# Tuning a minibinder against a SUKH-4 family immunity protein

The target was a SUKH-4 family immunity protein from Streptomycetaceae, or possibly one domain of it. Its binding site combined a hydrophobic patch, formed by helix and loop residues, with polar and charged neighbours.

Target sequence: MATHEELISLYSEDGVILLDEAASKARGLPDEEAAQLARTGLPTFVDVLFTLKVRGAPRVFSLLPVETGEETVAVFILGGPTDDAALRYFLDLRRGYVVLLAGGPEGSQAEIVNATLADFTEFLYRVSLHKQETAQVPVSVRSSRARELRTRLAARDPLAFAAPDSWWSMIMDALEGPRRPDAA

Starting 64-residue binder: PSKKEIWEEFKKELKKLAKKYGLSKEQQEKFLRQFRVKFDKAKPNKEKLEAFFLFRFFEFRRRN

In silico complex, binder last:
């Protein structure tokens, strides 16, 4: 699991936010997630994967109810893949999932992206580290290291790869590239 | 919006990005072929696909 020291080594101290643990618990975050945000933190920006700087409502770190058919579930807004007002990552406080909400005027679609907040943070860190470490290597080496990374991430959180069109499946496909040049 | 309408919007967006970042017509066609494979298999969610389109575009630039 990524540590606070690993995060600040990659993103710098200013690129990682820590939340107050007691304040988070007082607002209603469960103990595990409050500890994760207070002790490890969350990167503030990962290019086209995560940002705290989202437009519109709801704001980052808002806690609000969401209707899920016959029940209401409390969620905690983490950010979004981009600043788009229609996209949000949130923490499902009942089940612990990190969910990507993509909403338009006619309704929202939700997808579980990670089983836990710690797994989501680990995925952001490992993908970022991969991109940094492979910036200057041949494309074939980048592709093989991305395939190895997917194997490790899937062992960590198989839920993230449950469908071929899941968020992390599509991200890792992009990093791996086509299996054959010109495969149509 | 329909999946066809979403695809046409992405083709227009690619032309804007290609002009901004200097992609040739050949590179644009290669990107669209690669993206189309995943686009066709994905559920029609414009906002999610737009975020994925952007991530894939910048990764394509890194690789090519």
């Amino acid at each position: 699991m990524a540590t606070h020291e690993e995060l600040i080594s990659l993103y710098s101290e200013d690129g990682v936010i820590l939340l107050d643990e007691a304040a988070s618990k007082a607002r209603g975050l469960p103990d595990e997630e409050a500890a994760q945000l207070a002790r490890t933190g969350l990167p503030t920006f990962v290019d086209v994967l995560f940002t705290l700087k989202v437009r519109g409502a709801p704001r980052v770190f808002s806690l609000l109810p969401v209707e899920t058919g016959e029940e209401t579930v409390a969620v905690f807004i983490l950010g979004g893949p981009t600043d788009d007002a229609a996209l949000r990552y949130f923490l499902d406080l009942r089940r612990g999932y990190v969910v990507l909400l993509a909403g338009g005027p006619e309704g929202s679609q939700a997808e579980i992206v990670n089983a836990t907040l710690a797994d989501f943070t680990e995925f952001l860190y490992r993908v970022s580290l991969h991109k940094q470490e492979t910036a200057q290597v041949p494309v074939s080496v980048r592709s093989s290291r991305a395939r190895e990374l997917r194997t490790r991430l899937a062992a960590r959180d198989p839920l993230a790869f449950a469908a071929p069109d899941s968020w992390w499946s599509m991200i890792m496909d992009a990093l791996e590239g086509p299996r054959r040049p010109d495969a149509a | 919006p329909s999946k066809k309408e979403i695809w046409e919007e992405f083709k227009k967006e690619l032309k804007k990005l290609a002009k901004k970042y200097g992609l040739s017509k050949e590179q644009q066609e290669k990107f669209l072929r690669q993206f189309r494979v995943k686009f066709d298999k994905a559920k029609p969610n414009k906002e999610k696909l737009e975020a994925f389109f952007l991530f894939r575009f910048f990764e394509f630039r890194r690789r090519n």

The binder's third helix lay against target Val48, Leu49, Trp167, Met170, Ile171, Ala174 and Leu175. All structures were predicted, and each change was judged by a computed interface score rather than by experiment. Every variant was compared with its parent sequence, the best design up to that point.

## K43Y and R63H

Binder Lys43, in the loop before helix 3, grazed target Asp165. Binder Arg63 rested against target Val139 and hydrogen-bonded to Ser143 and the Leu175 backbone. Replacing both gave a variant that ranked far lower and could not be placed confidently on the target. Histidine may have been too short for arginine's hydrogen bonds, but either change could have been responsible.

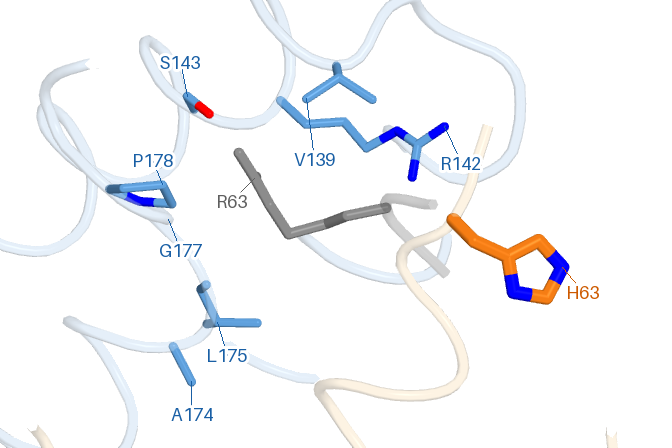
R63H overlaid on the parent's pose near target Val139, Ser143 and Leu175, with the old side chain gray, the new one orange and target residues blue. These views use one predicted model apiece and draw its polar contacts as dashes; some don't hold up in repeat predictions, and the text doesn't count them.

## F10L and Q27L

Neither Phe10 in binder helix 1 nor Gln27 in helix 2 had a consistent target contact. The double leucine variant was superior by the score and became the parent sequence.

Both leucines stayed off the interface, but contacts appeared elsewhere. The binder's Lys43 backbone hydrogen-bonded to target Asp165, while its Glu47 and Leu54 met target Gly103 and Val48, respectively. Leucine favors helices and may have adjusted the fold, though neither change was tested alone.

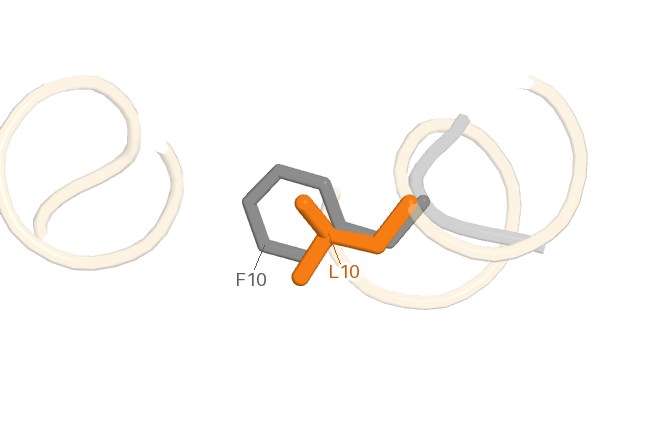
F10L, with no target residue near enough to draw.

## A42I

Ala42 in the binder loop lightly touched target Asp165 and Met170. With isoleucine there, the ranking hardly moved. The larger side chain packed against both residues, and binder Lys48 also reached Met170, but the added contact brought no clear benefit and alanine stayed.

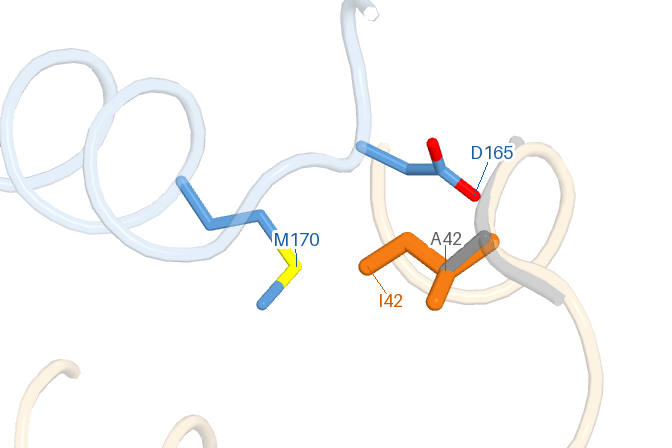
A42I beside target Asp165 and Met170.

## A42S

The same alanine, at the edge of target Asp165 and Met170, next became serine. This variant ranked level with the parent sequence and was not kept. Its contacts remained faint, and the position appeared to accept both small polar and larger hydrophobic side chains.

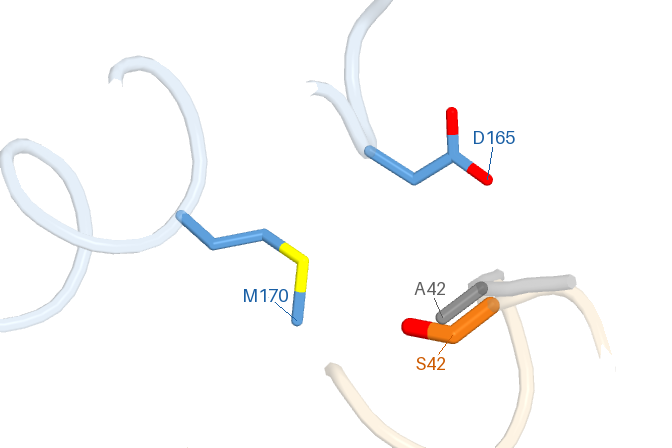
A42S beside target Asp165 and Met170.

## L54Y

Leu54 in binder helix 3 sat against target Val48. Tyrosine was inferior by the score. It only brushed Val48, suggesting that a long aromatic side chain fitted this spot less well than a compact aliphatic one.

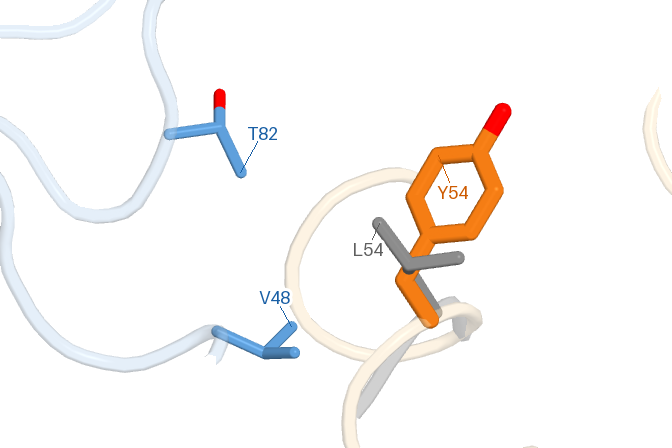
L54Y near target Val48 and Thr82.

## Q34L and N45Y

Gln34 in binder helix 2 contacted target Ala184, while Asn45 in the binder loop packed against target Gln109 and hydrogen-bonded to it. The variant carrying both changes ranked far lower. No reliable binding arrangement emerged. Tyrosine may have crowded the loop, although this pair alone could not assign the blame.

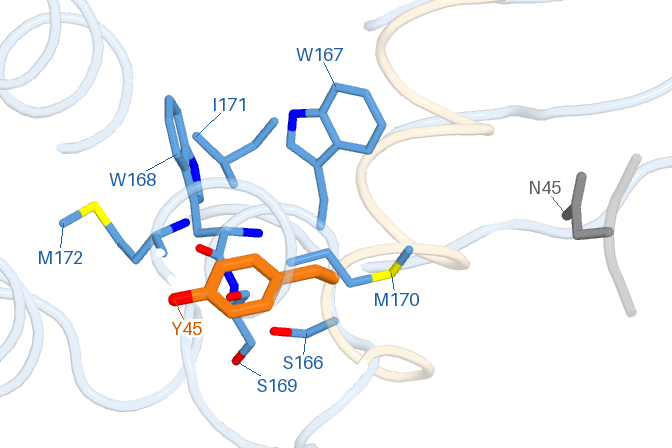
N45Y overlaid on the parent's pose, with target Ser166 through Met172 drawn.

## R33K

Binder Arg33, in helix 2, made only glancing contact with target Ala184. Lysine left the ranking essentially unchanged and was not adopted. It kept the positive charge but had no persistent partner, so the original contact probably mattered little.

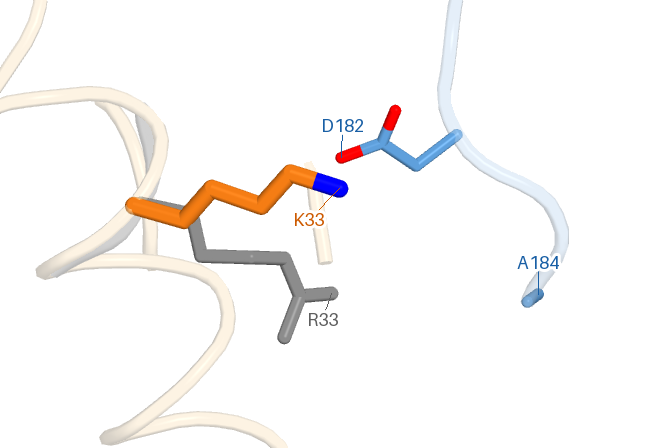
R33K near target Asp182 and Ala184.

## K41M and L54I

Lys41 in binder helix 2 skimmed target Asp165, and binder Leu54 leaned on target Val48. Changing them together produced a rough tie with the parent sequence, which was retained. The methionine met target Pro164 and the isoleucine preserved the Val48 contact, consistent with an aliphatic side chain suiting position 54.

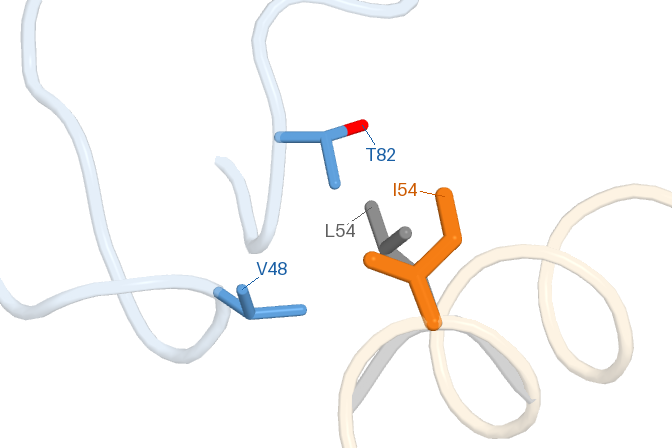
L54I near target Val48 and Thr82.

## E47L and A51L

In binder helix 3, Glu47 lay against target Ala86, Leu87 and Gly103, and Ala51 against target Trp167. Leucine at both positions was far inferior by the score, and the prediction gave no dependable pose. An alanine facing tryptophan may leave little room for anything larger, but losing the glutamate could also have contributed.

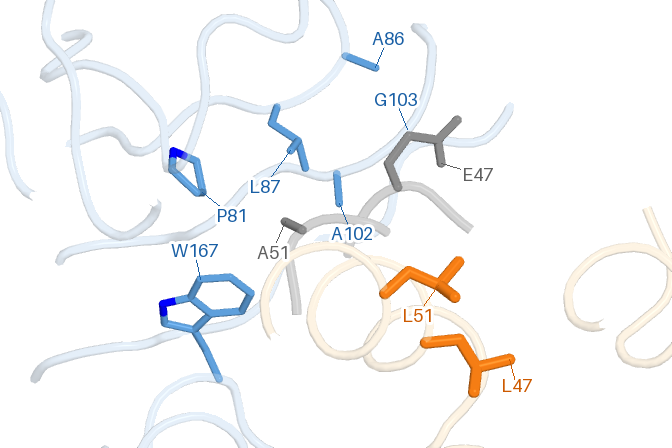
E47L and A51L overlaid on the parent's pose near target Ala86, Leu87, Gly103 and Trp167.

## N45F

Binder Asn45, the hydrogen-bond partner of target Gln109, was now changed alone. The phenylalanine variant ranked far lower, with its placement uncertain. An aromatic ring here was thus enough to cause a large drop, as it may have done in the N45Y pair. The loop probably needed a small or polar residue.

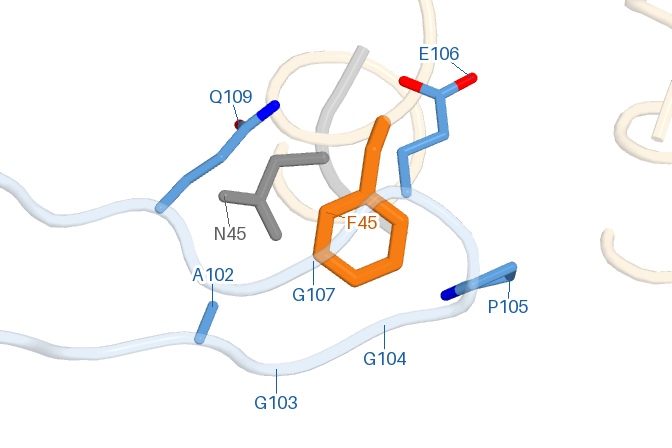
N45F near target Ala102 through Gly107 and Gln109.

## F53L

Phe53 belonged to binder helix 3 but made no sustained contact with the target. Leucine proved far superior by the score and was carried forward. It made no sustained contact either, so direct interactions did not explain the gain. A smaller side chain may have let the binder's helices settle together more favorably.

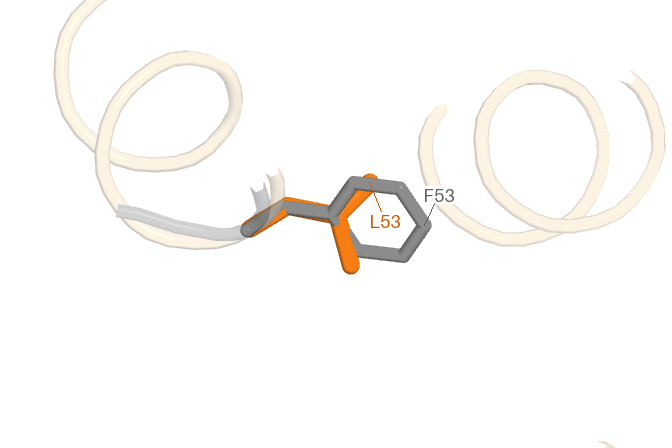
F53L, with no target residue within drawing distance.

## K43D

In the updated parent sequence, binder Lys43 formed both a backbone hydrogen bond and a salt bridge with target Asp165. Reversing its charge sent the variant far down the ranking and left no trustworthy pose. The likely cause was repulsion between two aspartates where opposite charges had been paired.

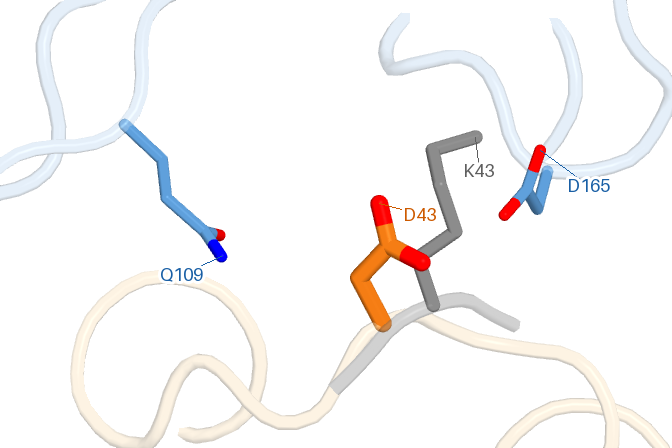
K43D near target Gln109 and Asp165.

## K48V

Lys48 in binder helix 3 formed a salt bridge with target Glu111, hydrogen-bonded to the Asp165 backbone and lay along Trp167. By the score, valine was far inferior. The complex could not be modelled with confidence, plausibly because valine lacked both the charged tip and the long hydrocarbon stem that had served those partners.

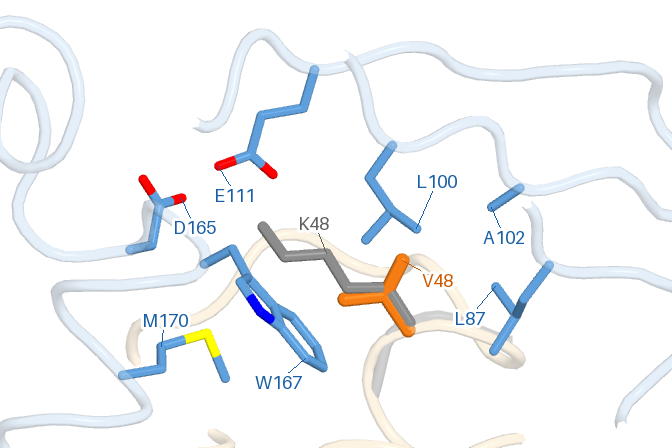
K48V near target Glu111, Asp165 and Trp167.

## E29K

Glu29 in binder helix 2 had no regular target partner. The lysine variant ranked about the same and was set aside. Lysine found no partner either, which probably explained why this charge reversal was tolerated.

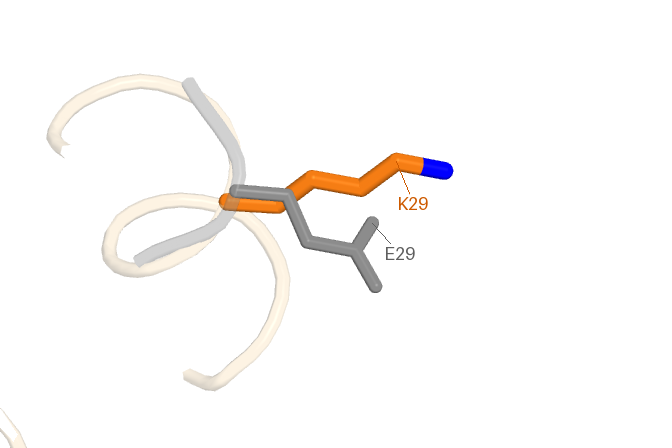
E29K, with no target residue close enough to show.

## K38V

Binder Lys38, also in helix 2, packed against target Asp173 and formed a salt bridge with it. Valine was neither superior nor inferior by the score, so lysine remained. The valine contacted target Met170 instead, and binder Phe52 gained a contact with target Ala174. Either the new packing offset the lost salt bridge, or that bridge had contributed little.

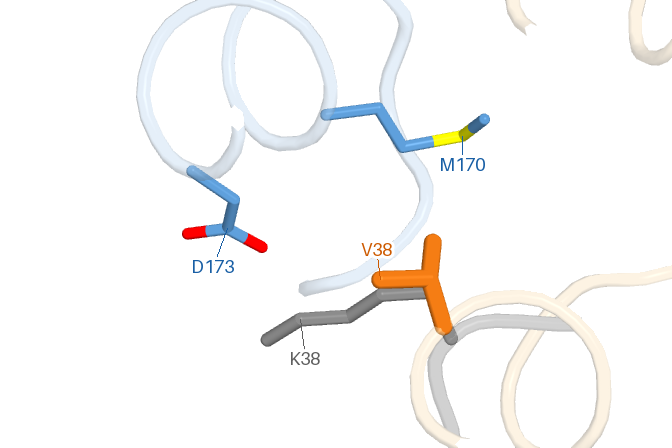
K38V near target Met170 and Asp173.

## F52I

Phe52 in binder helix 3 rested on target Met170. The isoleucine variant ranked far higher and became the parent sequence.

Isoleucine contacted target Trp167, Met170 and Ile171, and binder Leu49 also reached Met170. The compact, branched side chain probably fitted the hydrophobic patch better than a flat ring. Elsewhere, binder Arg62 was no longer close to the like charge of target Lys131. Binder Asn45 lost its hydrogen bond to target Gln109 while still touching it, hinting that the earlier aromatic changes there had suffered more from bulk than from losing that bond.

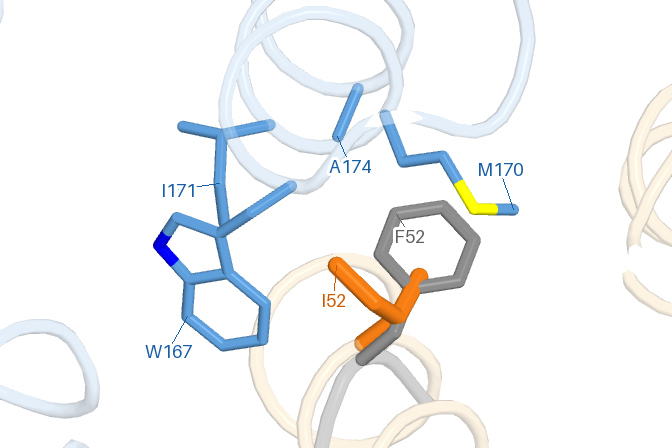
F52I near target Trp167, Met170, Ile171 and Ala174.

## F10L, Q27L, F52I and F53L together

The best design carried these four changes and ranked far higher than the start, with a confidently predicted interface.

Final sequence: PSKKEIWEELKKELKKLAKKYGLSKELQEKFLRQFRVKFDKAKPNKEKLEAILLFRFFEFRRRN

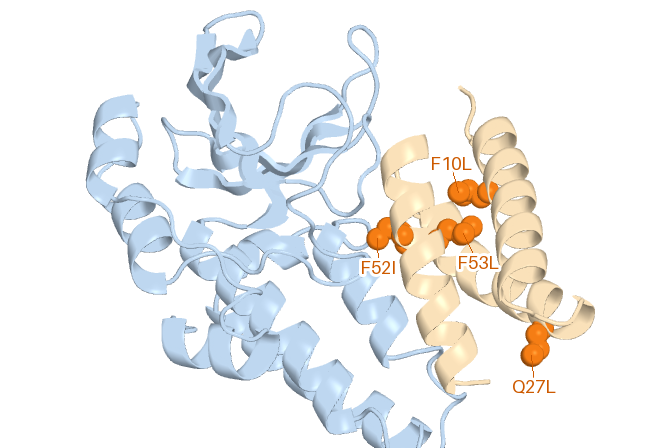
The final complex, with the target pale blue, the binder pale orange and side chains that differ from the start as orange spheres.

## What this target wants from a binder

The predictions favored a closely fitting hydrophobic face on binder helix 3. Ile52 met target Trp167, Met170 and Ile171, and the small Ala51 faced Trp167. Leucine or isoleucine suited position 54, against target Val48. Binder Phe55, never varied, spanned target Val48, Leu49, Ile171, Ala174 and Leu175.

Around that face, the predictions favored long, positive side chains at binder positions 43 and 48, paired with target Asp165 and Glu111, and a compact asparagine at 45 beside target Gln109. Binder Glu47, Ala51 and Arg63 looked worth keeping, although each was changed only as part of a pair. Away from direct contact, leucine was preferred at 53, and at 10 and 27 taken together. Binder positions 29, 33, 38, 41 and 42 tolerated the changes tried.

The binder changes to avoid, by these predictions, were a negative charge at 43, a short hydrophobic residue at 48 and aromatic rings at 45, 52, 53 or 54.